The starting design is a nanobody that lies across a largely loop-built surface of an HNH endonuclease from Blastococcus, touching it with all three CDRs and part of its framework. Nothing here has been tested at the bench: structures and effects on binding alike are computed. Residues are numbered sequentially along each chain, not by an antibody scheme.

Target: MPADVRQLVIDRDGHACRRCGAPLPGGRGGSVHHRIPRGMGGTSWAGIHSPALLVLLCGDGTTGCHGHLEANRSAALRLGWLLSRHLFGIDPSDIPLRWDDRPARVYLHHDGTVTHDRPASGSGQ

Starting design: QVQLVESGGGLVQAGGSLRLSCAASGSISNFELMGWYRQAPGKQRELVAAIIYEWNILYADSVKGRFTLSRDNAKNTVYLQMNSLKPEDTAVYYCNVTKDTPYWGQGTQVTVSS

A model of the two together, with the target as the first chain:
């Protein structure tokens, strides 16, 4: 992963785990998770290093939120933390990150920006 | 294997409506994607409308507000209501249901005359 893309994702995600909010100053104690498994993805998407495909999570592939998503792939797919390689012609920026315990939706864009789609009452997260 | 049968295509005047149906031979629960794609001559197949992971409905920008995707789980059927049709909607429309692998219908022709 290019270092400038990694730094963009760390800054975009506020030096914290996007899923649980755990502090990760400078990305320490975390990892940048790819939403689509390496070597795969929709044929119409930007390369594997698009910010829309990348998210900062605590832990690694076996620990923390990152490890949790890898161990619970079905739930991760349902909530958008993982994306299926079979979503032909679907832009990853159109599939939000979601949580089981709240209605929040977070959209990751190819330009490195983030938008939210909340119920009318909204939440702080 | 899952078999998909599309119906409801045809010839219609601009401004008209059509309703496409896609009946699946098996249960469509626990799908990753269920919806419709289209392909005009000389163009790549493109998304029209899809339900993804049973919670997110996506529409192509060109059809938003005119097309409505729905489903009937008891009949294992997904529908595409197409209103205010335009000549640029002319294409072969393909049903897709993706579970562990993508399944495609044979396609149904929609032709919108000016």
């Amino acid at each position: 992963m290019p270092a400038d893309v990694r730094q963009l994702v760390i800054d975009r995600d506020g030096h914290a785990c996007r899923r649980c909010g755990a502090p990760l100053p400078g990305g320490r104690g975390g990892s940048v998770h790819h939403r689509i498994p390496r070597g795969m993805g929709g044929t119409s998407w930007a390369g594997i290093h698009s910010p829309a495909l990348l998210v900062l999570l605590c832990g690694d592939g076996t620990t923390g939120c990152h490890g949790h998503l890898e161990a619970n792939r079905s739930a991760a797919l349902r909530l958008g933390w993982l994306l299926s390689r079979h979503l032909f012609g679907i832009d990853p920026s159109d599939i939000p990150l979601r949580w089981d315990d709240r209605p929040a939706r977070v959209y990751l864009h190819h330009d490195g920006t983030v938008t939210h789609d909340r119920p009318a009452s909204g939440s702080g997260q | 294997q899952v078999q998909l049968v599309e119906s409801g295509g045809g010839l219609v005047q601009a401004g008209g409506s059509l309703r496409l149906s896609c009946a699946a031979s098996g249960s469509i629960s626990n799908f990753e994607l269920m919806g419709w794609y289209r392909q005009a001559p000389g163009k790549q197949r493109e998304l029209v409308a899809a339900i993804i992971y049973e919670w997110n409905i996506l529409y192509a920008d060109s059809v938003k507000g005119r097309f409505t995707l729905s489903r009937d789980n008891a009949k294992n059927t997904v529908y595409l209501q197409m209103n205010s049709l335009k000549p640029e909607d002319t294409a072969v429309y393909y049903c897709n249901v993706t579970k562990d692998t993508p399944y495609w219908g044979q396609g149904t022709q929609v032709t919108v005359s000016s």

The binder's CDR1 meets the target's Ser84 and Leu87, and its CDR3 rests on His86. Framework residues Tyr37 and Trp104 pack against the target's Phe88, while CDR2 reaches from the target's Ile90 to its Arg78 and Arg98.

The first design puts aspartate in place of Trp55 and isoleucine in place of Asn56, both in CDR2. The tryptophan lies against the target's Arg78, Pro96 and Arg98; the asparagine only grazes residues 94 to 96. By the prediction, the pair boosts binding. Asp55 forms salt bridges with the target's Arg98 and Arg105, and Ile56 packs on Pro96 and Arg98. Charge pairing and nonpolar contact may both contribute. This design becomes the current lead.

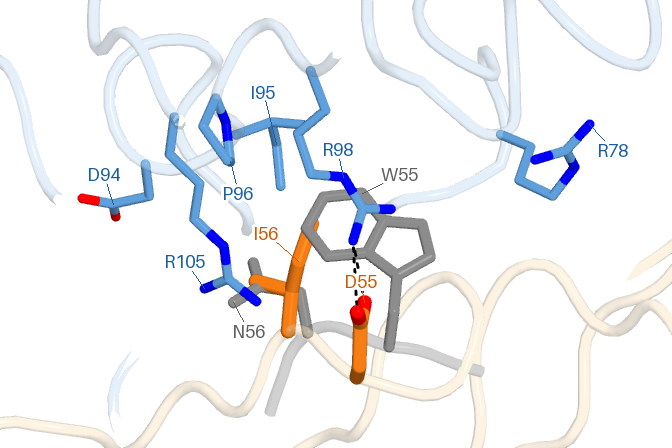
Aspartate 55 and isoleucine 56 by the target's Pro96, Arg98 and Arg105, with old side chains gray, new ones orange and target residues blue. Here and below, any dashes link polar atoms that lie close in one sampled model; the discussion ignores those that don't recur across predictions.

In CDR1, aspartate goes in place of Glu32, which hydrogen-bonds to the target's Ser84, and arginine in place of Leu33, which packs on its Leu87. The predicted result is, in short, far worse. Asp32 finds no lasting partner, Arg33 bonds to the backbone of the target's His86, and CDR3 loses packing there. The shorter acid probably falls short, and arginine is a poor substitute against a leucine.

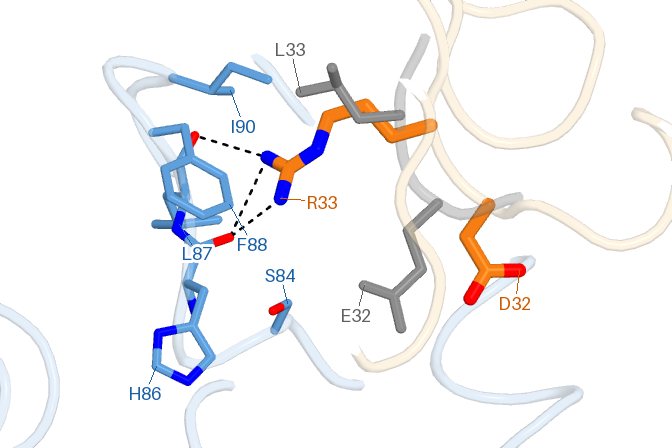
Aspartate 32 and arginine 33 near the target's Ser84, His86 and Leu87.

The next design has phenylalanine in place of Ile52, which touches the target's Leu87, Ile90 and Ile95, and tyrosine in place of Asp55, the partner of its two arginines. The modelled interaction is greatly weakened. No reliable binding arrangement emerges, so crowding by the rings and loss of charge pairing are only possible causes.

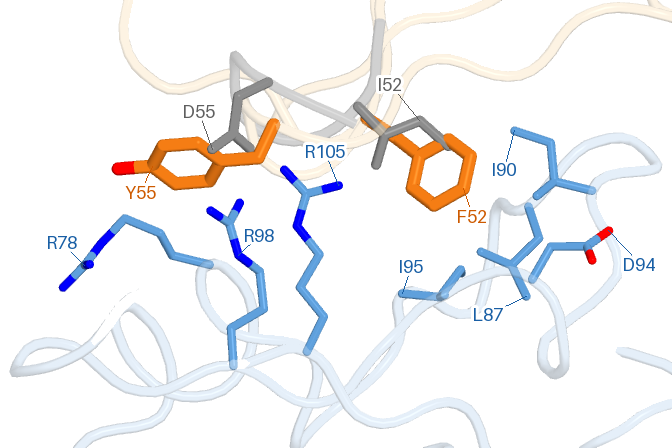
Phenylalanine 52 and tyrosine 55 with the target's Leu87, Ile90, Ile95, Arg98 and Arg105.

Arginine in place of Leu33 is now combined with glycine in place of Asp55, exchanging the residues that meet the target's Leu87 and its arginine pair. The mutations are predicted to compromise binding severely. The binder has no dependable placement, perhaps because a nonpolar contact and the salt bridges are removed together.

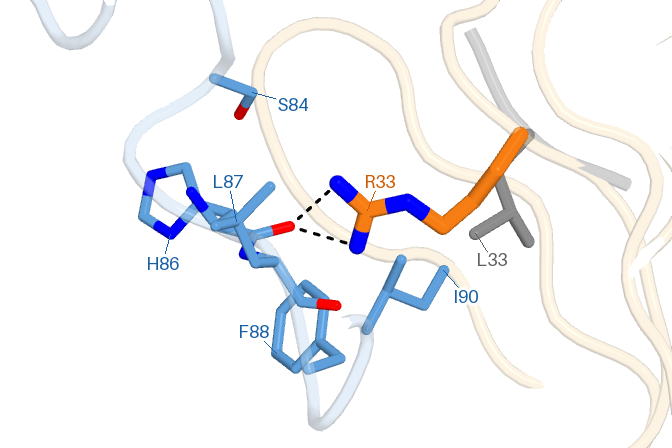
Arginine 33 near the target's His86, Leu87 and Ile90.

Another design restores tryptophan in place of the salt-bridging Asp55 and puts valine in place of Thr98, a CDR3 residue resting on the target's His86. In a word, the prediction is neutral. Val98 keeps that contact. Trp55 packs on the target's Pro96, Arg98 and Arg105 and bonds to the backbone of Arg78, suggesting that a broad ring can stand in for charge pairing. Asp55 stays in the current lead.

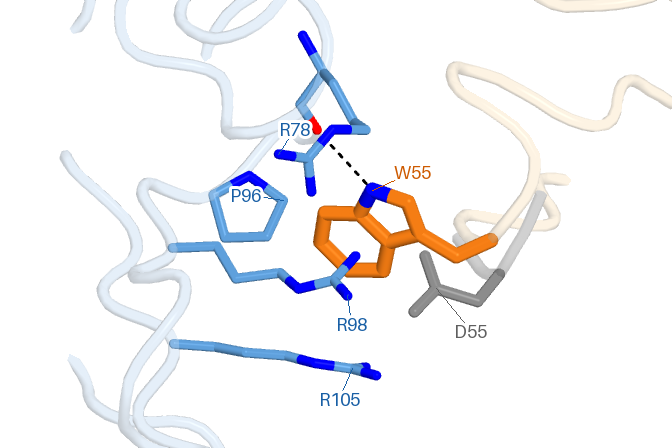
Tryptophan 55 among the target's Arg78, Pro96, Arg98 and Arg105.

Leucine then goes in place of Glu32, the partner of the target's Ser84, and aspartate in place of Tyr53, which lies on its Leu77 and Arg78. The computed interaction is roughly preserved. Leu32 packs on the target's Leu77, and Asp53 touches Arg78 and pairs with Arg98. Gains and losses seem to cancel, and neither mutation is kept.

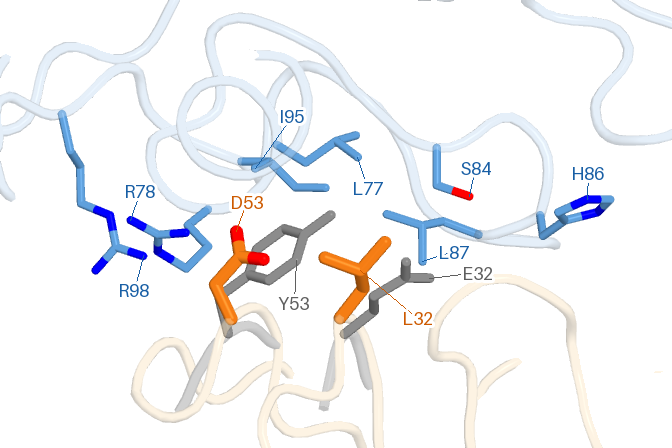
Leucine 32 and aspartate 53 near the target's Leu77, Arg78, Ser84 and Arg98.

The following design carries tyrosine in place of Glu32, glutamate in place of Asp55 and aspartate in place of Ile56. The old residues meet the target's Ser84, its arginine pair, and Pro96 with Arg98, respectively. The trio is expected to impair binding. The binder shifts: Tyr32 lies on the target's Leu77, Glu55 bridges both arginines, and Asp56 binds Arg105 and Tyr107. The extra charge pairing may not repay lost packing on the target's Pro96 and His86.

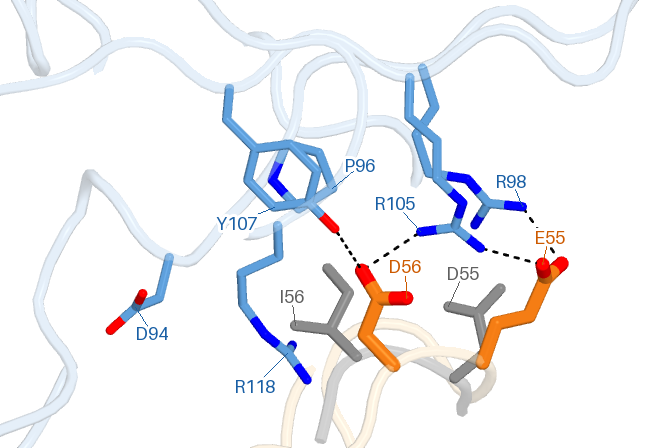
Glutamate 55 and aspartate 56 with the target's Pro96, Arg98, Arg105 and Tyr107.

Glutamate in place of Leu33 accompanies aspartate in place of Tyr53, altering the residues against the target's Leu87 and its Leu77 and Arg78. The forecast is much worse. No convincing complex forms. Since Asp53 is tolerated alongside Leu32, suspicion falls on the charge at position 33.

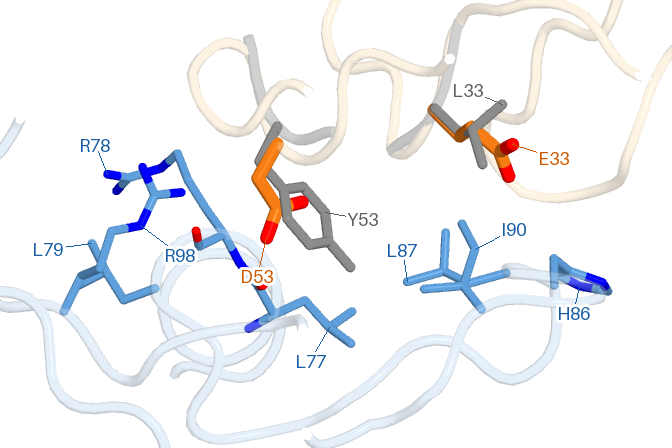
Glutamate 33 and aspartate 53, laid onto the earlier design's pose, near the target's Leu77, Arg78 and Leu87.

Within CDR2, glutamine goes in place of the salt-bridging Asp55, and phenylalanine in place of Leu58, which packs on the target's Ile90 and Asp94. The predicted interaction is sharply weakened. Gln55 hydrogen-bonds to the target's Arg98 but cannot pair charges, and Phe58 keeps Asp94 while losing Ile90. Either loss could matter.

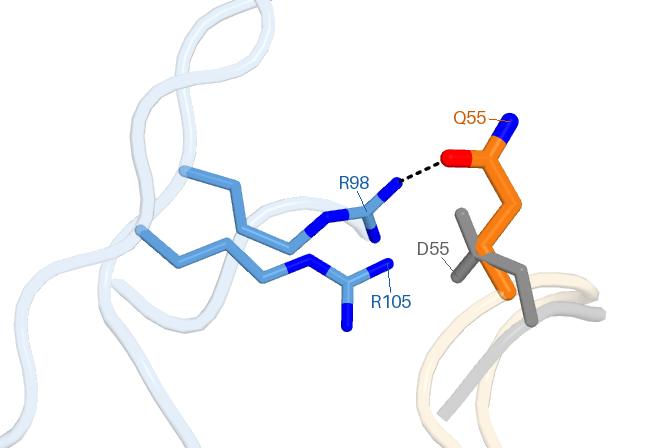
Glutamine 55 beside the target's Arg98 and Arg105.

A further design has glutamate in place of Asp55, leucine in place of Ile56 and tyrosine in place of Leu58, along the stretch covering the target's two arginines, Pro96, Ile90 and Asp94. In the model, these mutations badly compromise binding. Positions 56 and 58 keep their partners, but Glu55 bridges only the target's Arg98, and the binder's Tyr37 loses its bond to the backbone of Phe88. An aromatic ring at 58 may disturb the seating, though it is never tested alone.

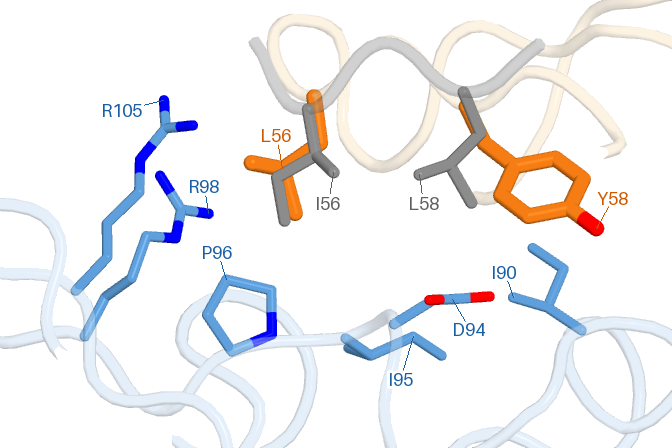
Leucine 56 and tyrosine 58 near the target's Ile90, Asp94, Pro96 and Arg98.

Next come glutamine in place of Glu32, which bonds to the target's Ser84, and valine in place of Thr98, which touches its His86. The prediction, in a word, is better. The binder settles differently, with Gln32 hydrogen-bonding to the backbones of the target's Leu77, Leu82 and Ser84, and Val98 packing on Leu87. The binder's Leu33 gains the target's Ile90, while Asp55 releases Arg98. An amide can donate hydrogen bonds to backbone carbonyls, as a carboxylate cannot, which may explain the fit. Both mutations enter the current lead.

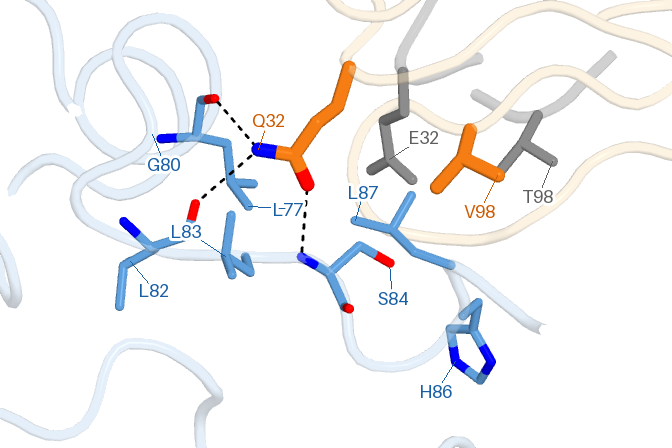
Glutamine 32 and valine 98 with the target's Leu77, Leu82, Ser84 and Leu87.

In CDR3, asparagine goes in place of Lys99, glutamate in place of Asp100 and alanine in place of Pro102. The lysine hardly reaches the target, the aspartate engages its Arg73, Leu77 and Ser84, and the proline rests on its His86. The modelled interaction is strengthened. The backbone of Asn99 now bonds to the target's Ser84, Glu100 keeps Leu77, Ala102 keeps His86, and framework Arg45 reaches Phe88. With the Arg73 salt bridge gone, the contacts do not clearly explain the gain. All three join the current lead.

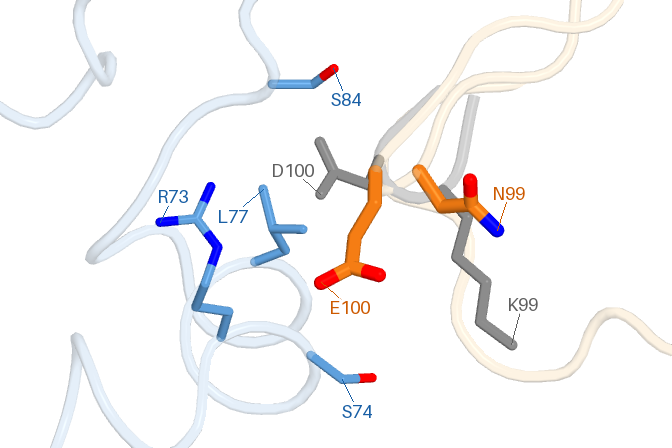
Asparagine 99 and glutamate 100 near the target's Arg73, Leu77 and Ser84.

The next design places valine in place of Gln32, tryptophan in place of Glu54 and asparagine in place of Asp55. The glutamine holds the target's backbone; Glu54 pairs with the target's Arg98 and Arg105, and Asp55 with Arg105. These mutations are predicted to damage binding heavily. Val32 touches only the target's Leu77, Trp54 spreads over Leu79, Pro96 and the arginines, and Asn55 makes no persistent contact. Added packing apparently cannot replace the lost polar bonds.

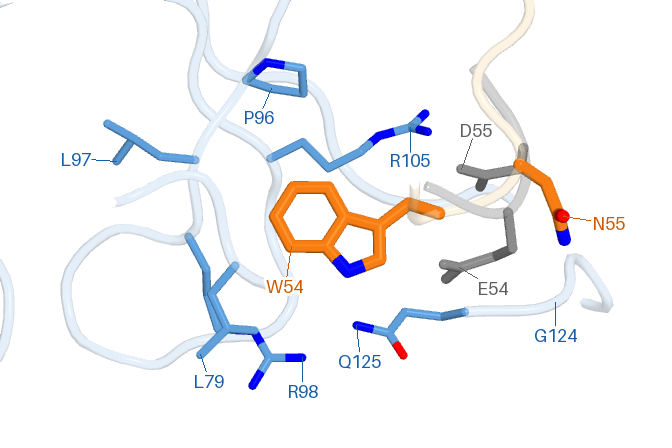
Tryptophan 54 and asparagine 55 by the target's Leu79, Pro96, Arg98 and Arg105.

Asparagine in place of Ile52 comes with threonine in place of Asn99 and asparagine in place of Glu100. The old residues contact the target's Ile95, Ser84 and Leu77, respectively. The computed verdict is worse. Thr99 retains the backbone bond, but both new asparagines merely brush the target, and the binder's Tyr53 loses Gly80 and Ile95. Thinner packing is the likely cost.

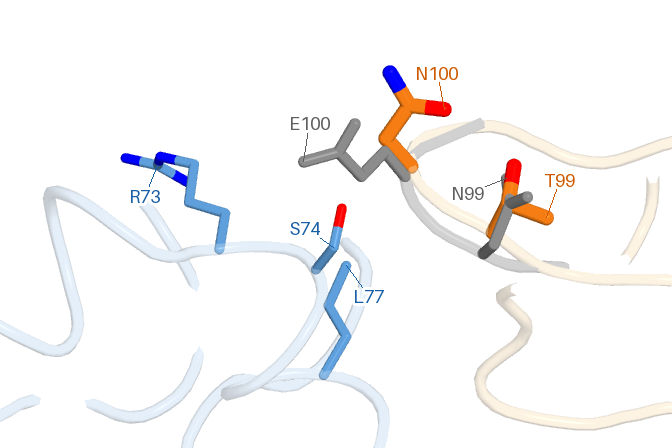
Threonine 99 and asparagine 100 near the target's Arg73, Ser74 and Leu77.

Glutamine goes in place of Asn30, which lies on the target's Arg78, and alanine in place of Asn99, whose backbone bonds to its Ser84. The predicted interaction is essentially preserved. Gln30 keeps its partner, while Ala99 loses the bond, which therefore seems dispensable. The current lead is unchanged.

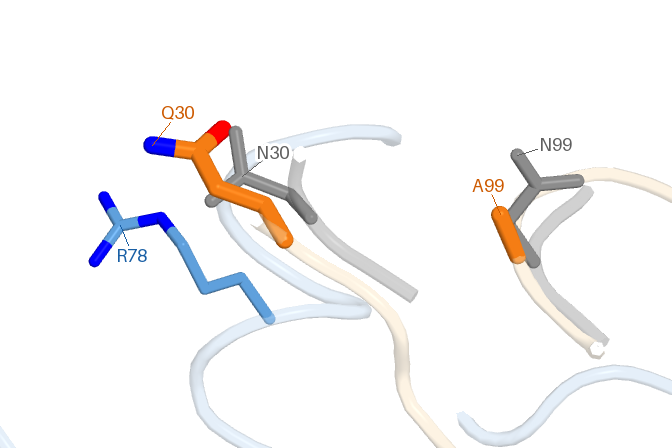
The design with glutamine 30 and alanine 99, shown at the target's Arg78.

Another design has lysine in place of Tyr53, phenylalanine in place of Ile56 and alanine in place of Val98. The tyrosine spans the target's Arg78, Gly80, Ile95, Pro96 and Arg98; the isoleucine touches Pro96 and Arg105; the valine covers His86 and Leu87. The model has this set greatly compromising binding. Lys53 keeps only the target's Arg78 and Pro96, Phe56 moves to Asp94, and Ala98 scarcely makes contact. Lost packing and a positive charge among arginines are both plausible causes.

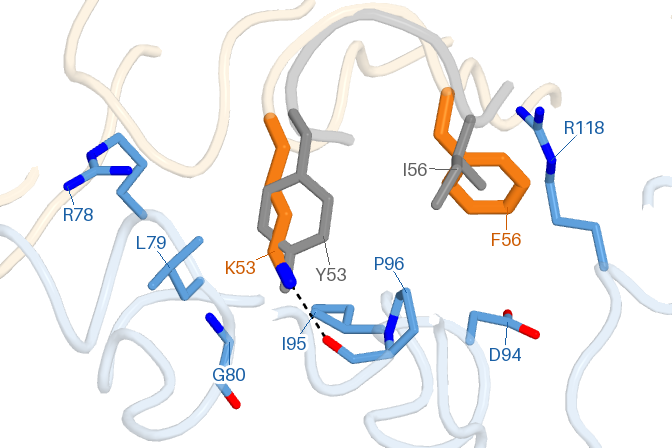
Lysine 53 and phenylalanine 56 near the target's Arg78, Asp94, Ile95 and Pro96.

Glycine in place of Asn30, which touches the target's Arg78, is paired with leucine in place of the wide-reaching Tyr53. In a word, the modelled effect is neutral. Gly30 all but leaves the interface, while Leu53 packs on the target's Leu79, Gly80, Ile95, Pro96 and Arg98. This hollow appears not to require an aromatic ring. Neither mutation is adopted.

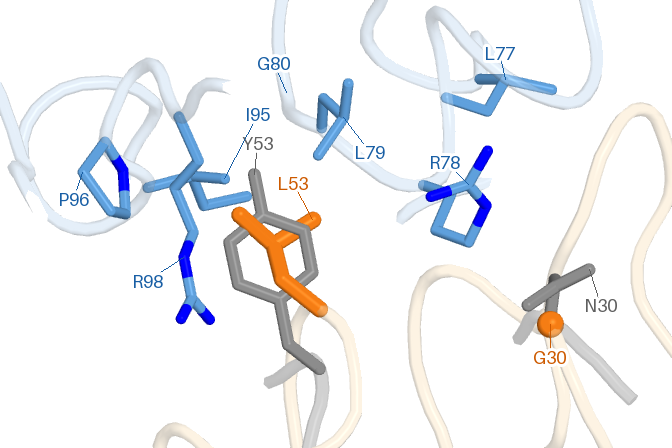
The design with glycine 30 and leucine 53, shown by the target's Arg78, Leu79, Ile95 and Pro96.

Leucine in place of Tyr53 is also tried with aspartate in place of Ile56, the residue on the target's Pro96 and Arg105. The computed interaction holds about steady. Leu53 fills the same hollow, and Asp56 pairs with the target's Arg105 and Arg118 and bonds to Tyr107. Two binder leucines, 33 and 47, lose the target's Ile90, perhaps offsetting these gains. The current lead stands.

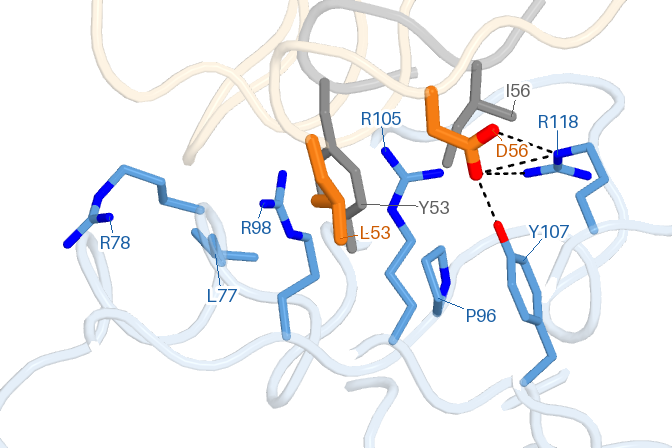
Leucine 53 and aspartate 56 with the target's Pro96, Arg105, Tyr107 and Arg118.

Tryptophan in place of Glu54 and lysine in place of Asp55 exchange both acids that face the target's Arg98 and Arg105. The pair is predicted to compromise binding. Trp54 finds no stable contact, and Lys55 sits close to the target's Arg98, so repulsion probably adds to the loss of salt bridges.

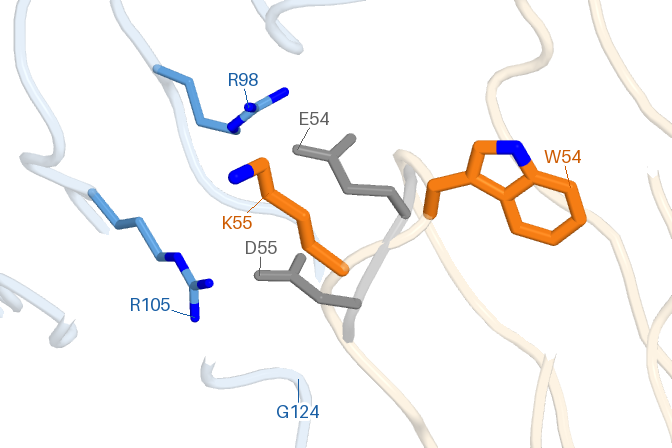
Tryptophan 54 and lysine 55 near the target's Arg98 and Arg105.

The best design overall carries Gln32, Asp55, Ile56, Val98, Asn99, Glu100 and Ala102. It is predicted to bind far better than the starting design, and its interface is modelled with confidence.

Final design: QVQLVESGGGLVQAGGSLRLSCAASGSISNFQLMGWYRQAPGKQRELVAAIIYEDIILYADSVKGRFTLSRDNAKNTVYLQMNSLKPEDTAVYYCNVVNETAYWGQGTQVTVSS

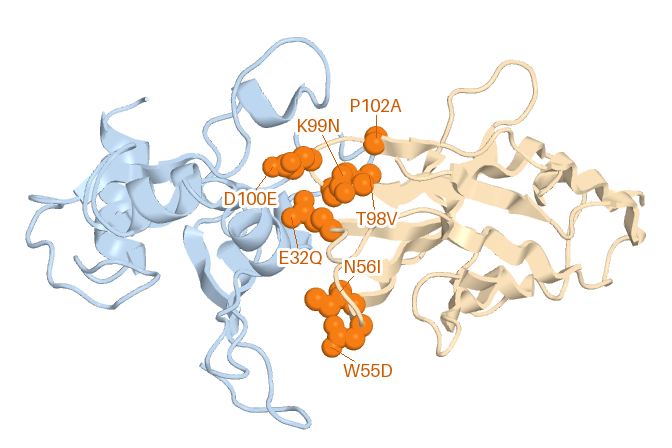
The whole final complex, with the target pale blue, the binder pale orange and side chains that differ from the start as orange spheres.

The predictions favor a binder that answers three features of this target, although mutations made in groups leave individual shares uncertain. The exposed backbone at the target's Leu77, Leu82 and Ser84 suits glutamine at binder position 32. The target's Arg98 and Arg105 suit acids at 54 and 55, with tryptophan a tolerated alternative at 55 in an earlier lead. The target's stretch from His86 to Pro96 suits aliphatic side chains: Leu33, Ile52, Ile56, Leu58 and Val98, with tyrosine or leucine at 53 and the framework's Tyr37 and Trp104 against the target's Phe88.

Binder positions 30 and 99 appear forgiving, and position 56 can accept aspartate. The designs predicted to bind less well warn against a charge at 33, an aromatic ring at 52 or 58, lysine near the target's arginines, and removing the acids at 54 and 55 together.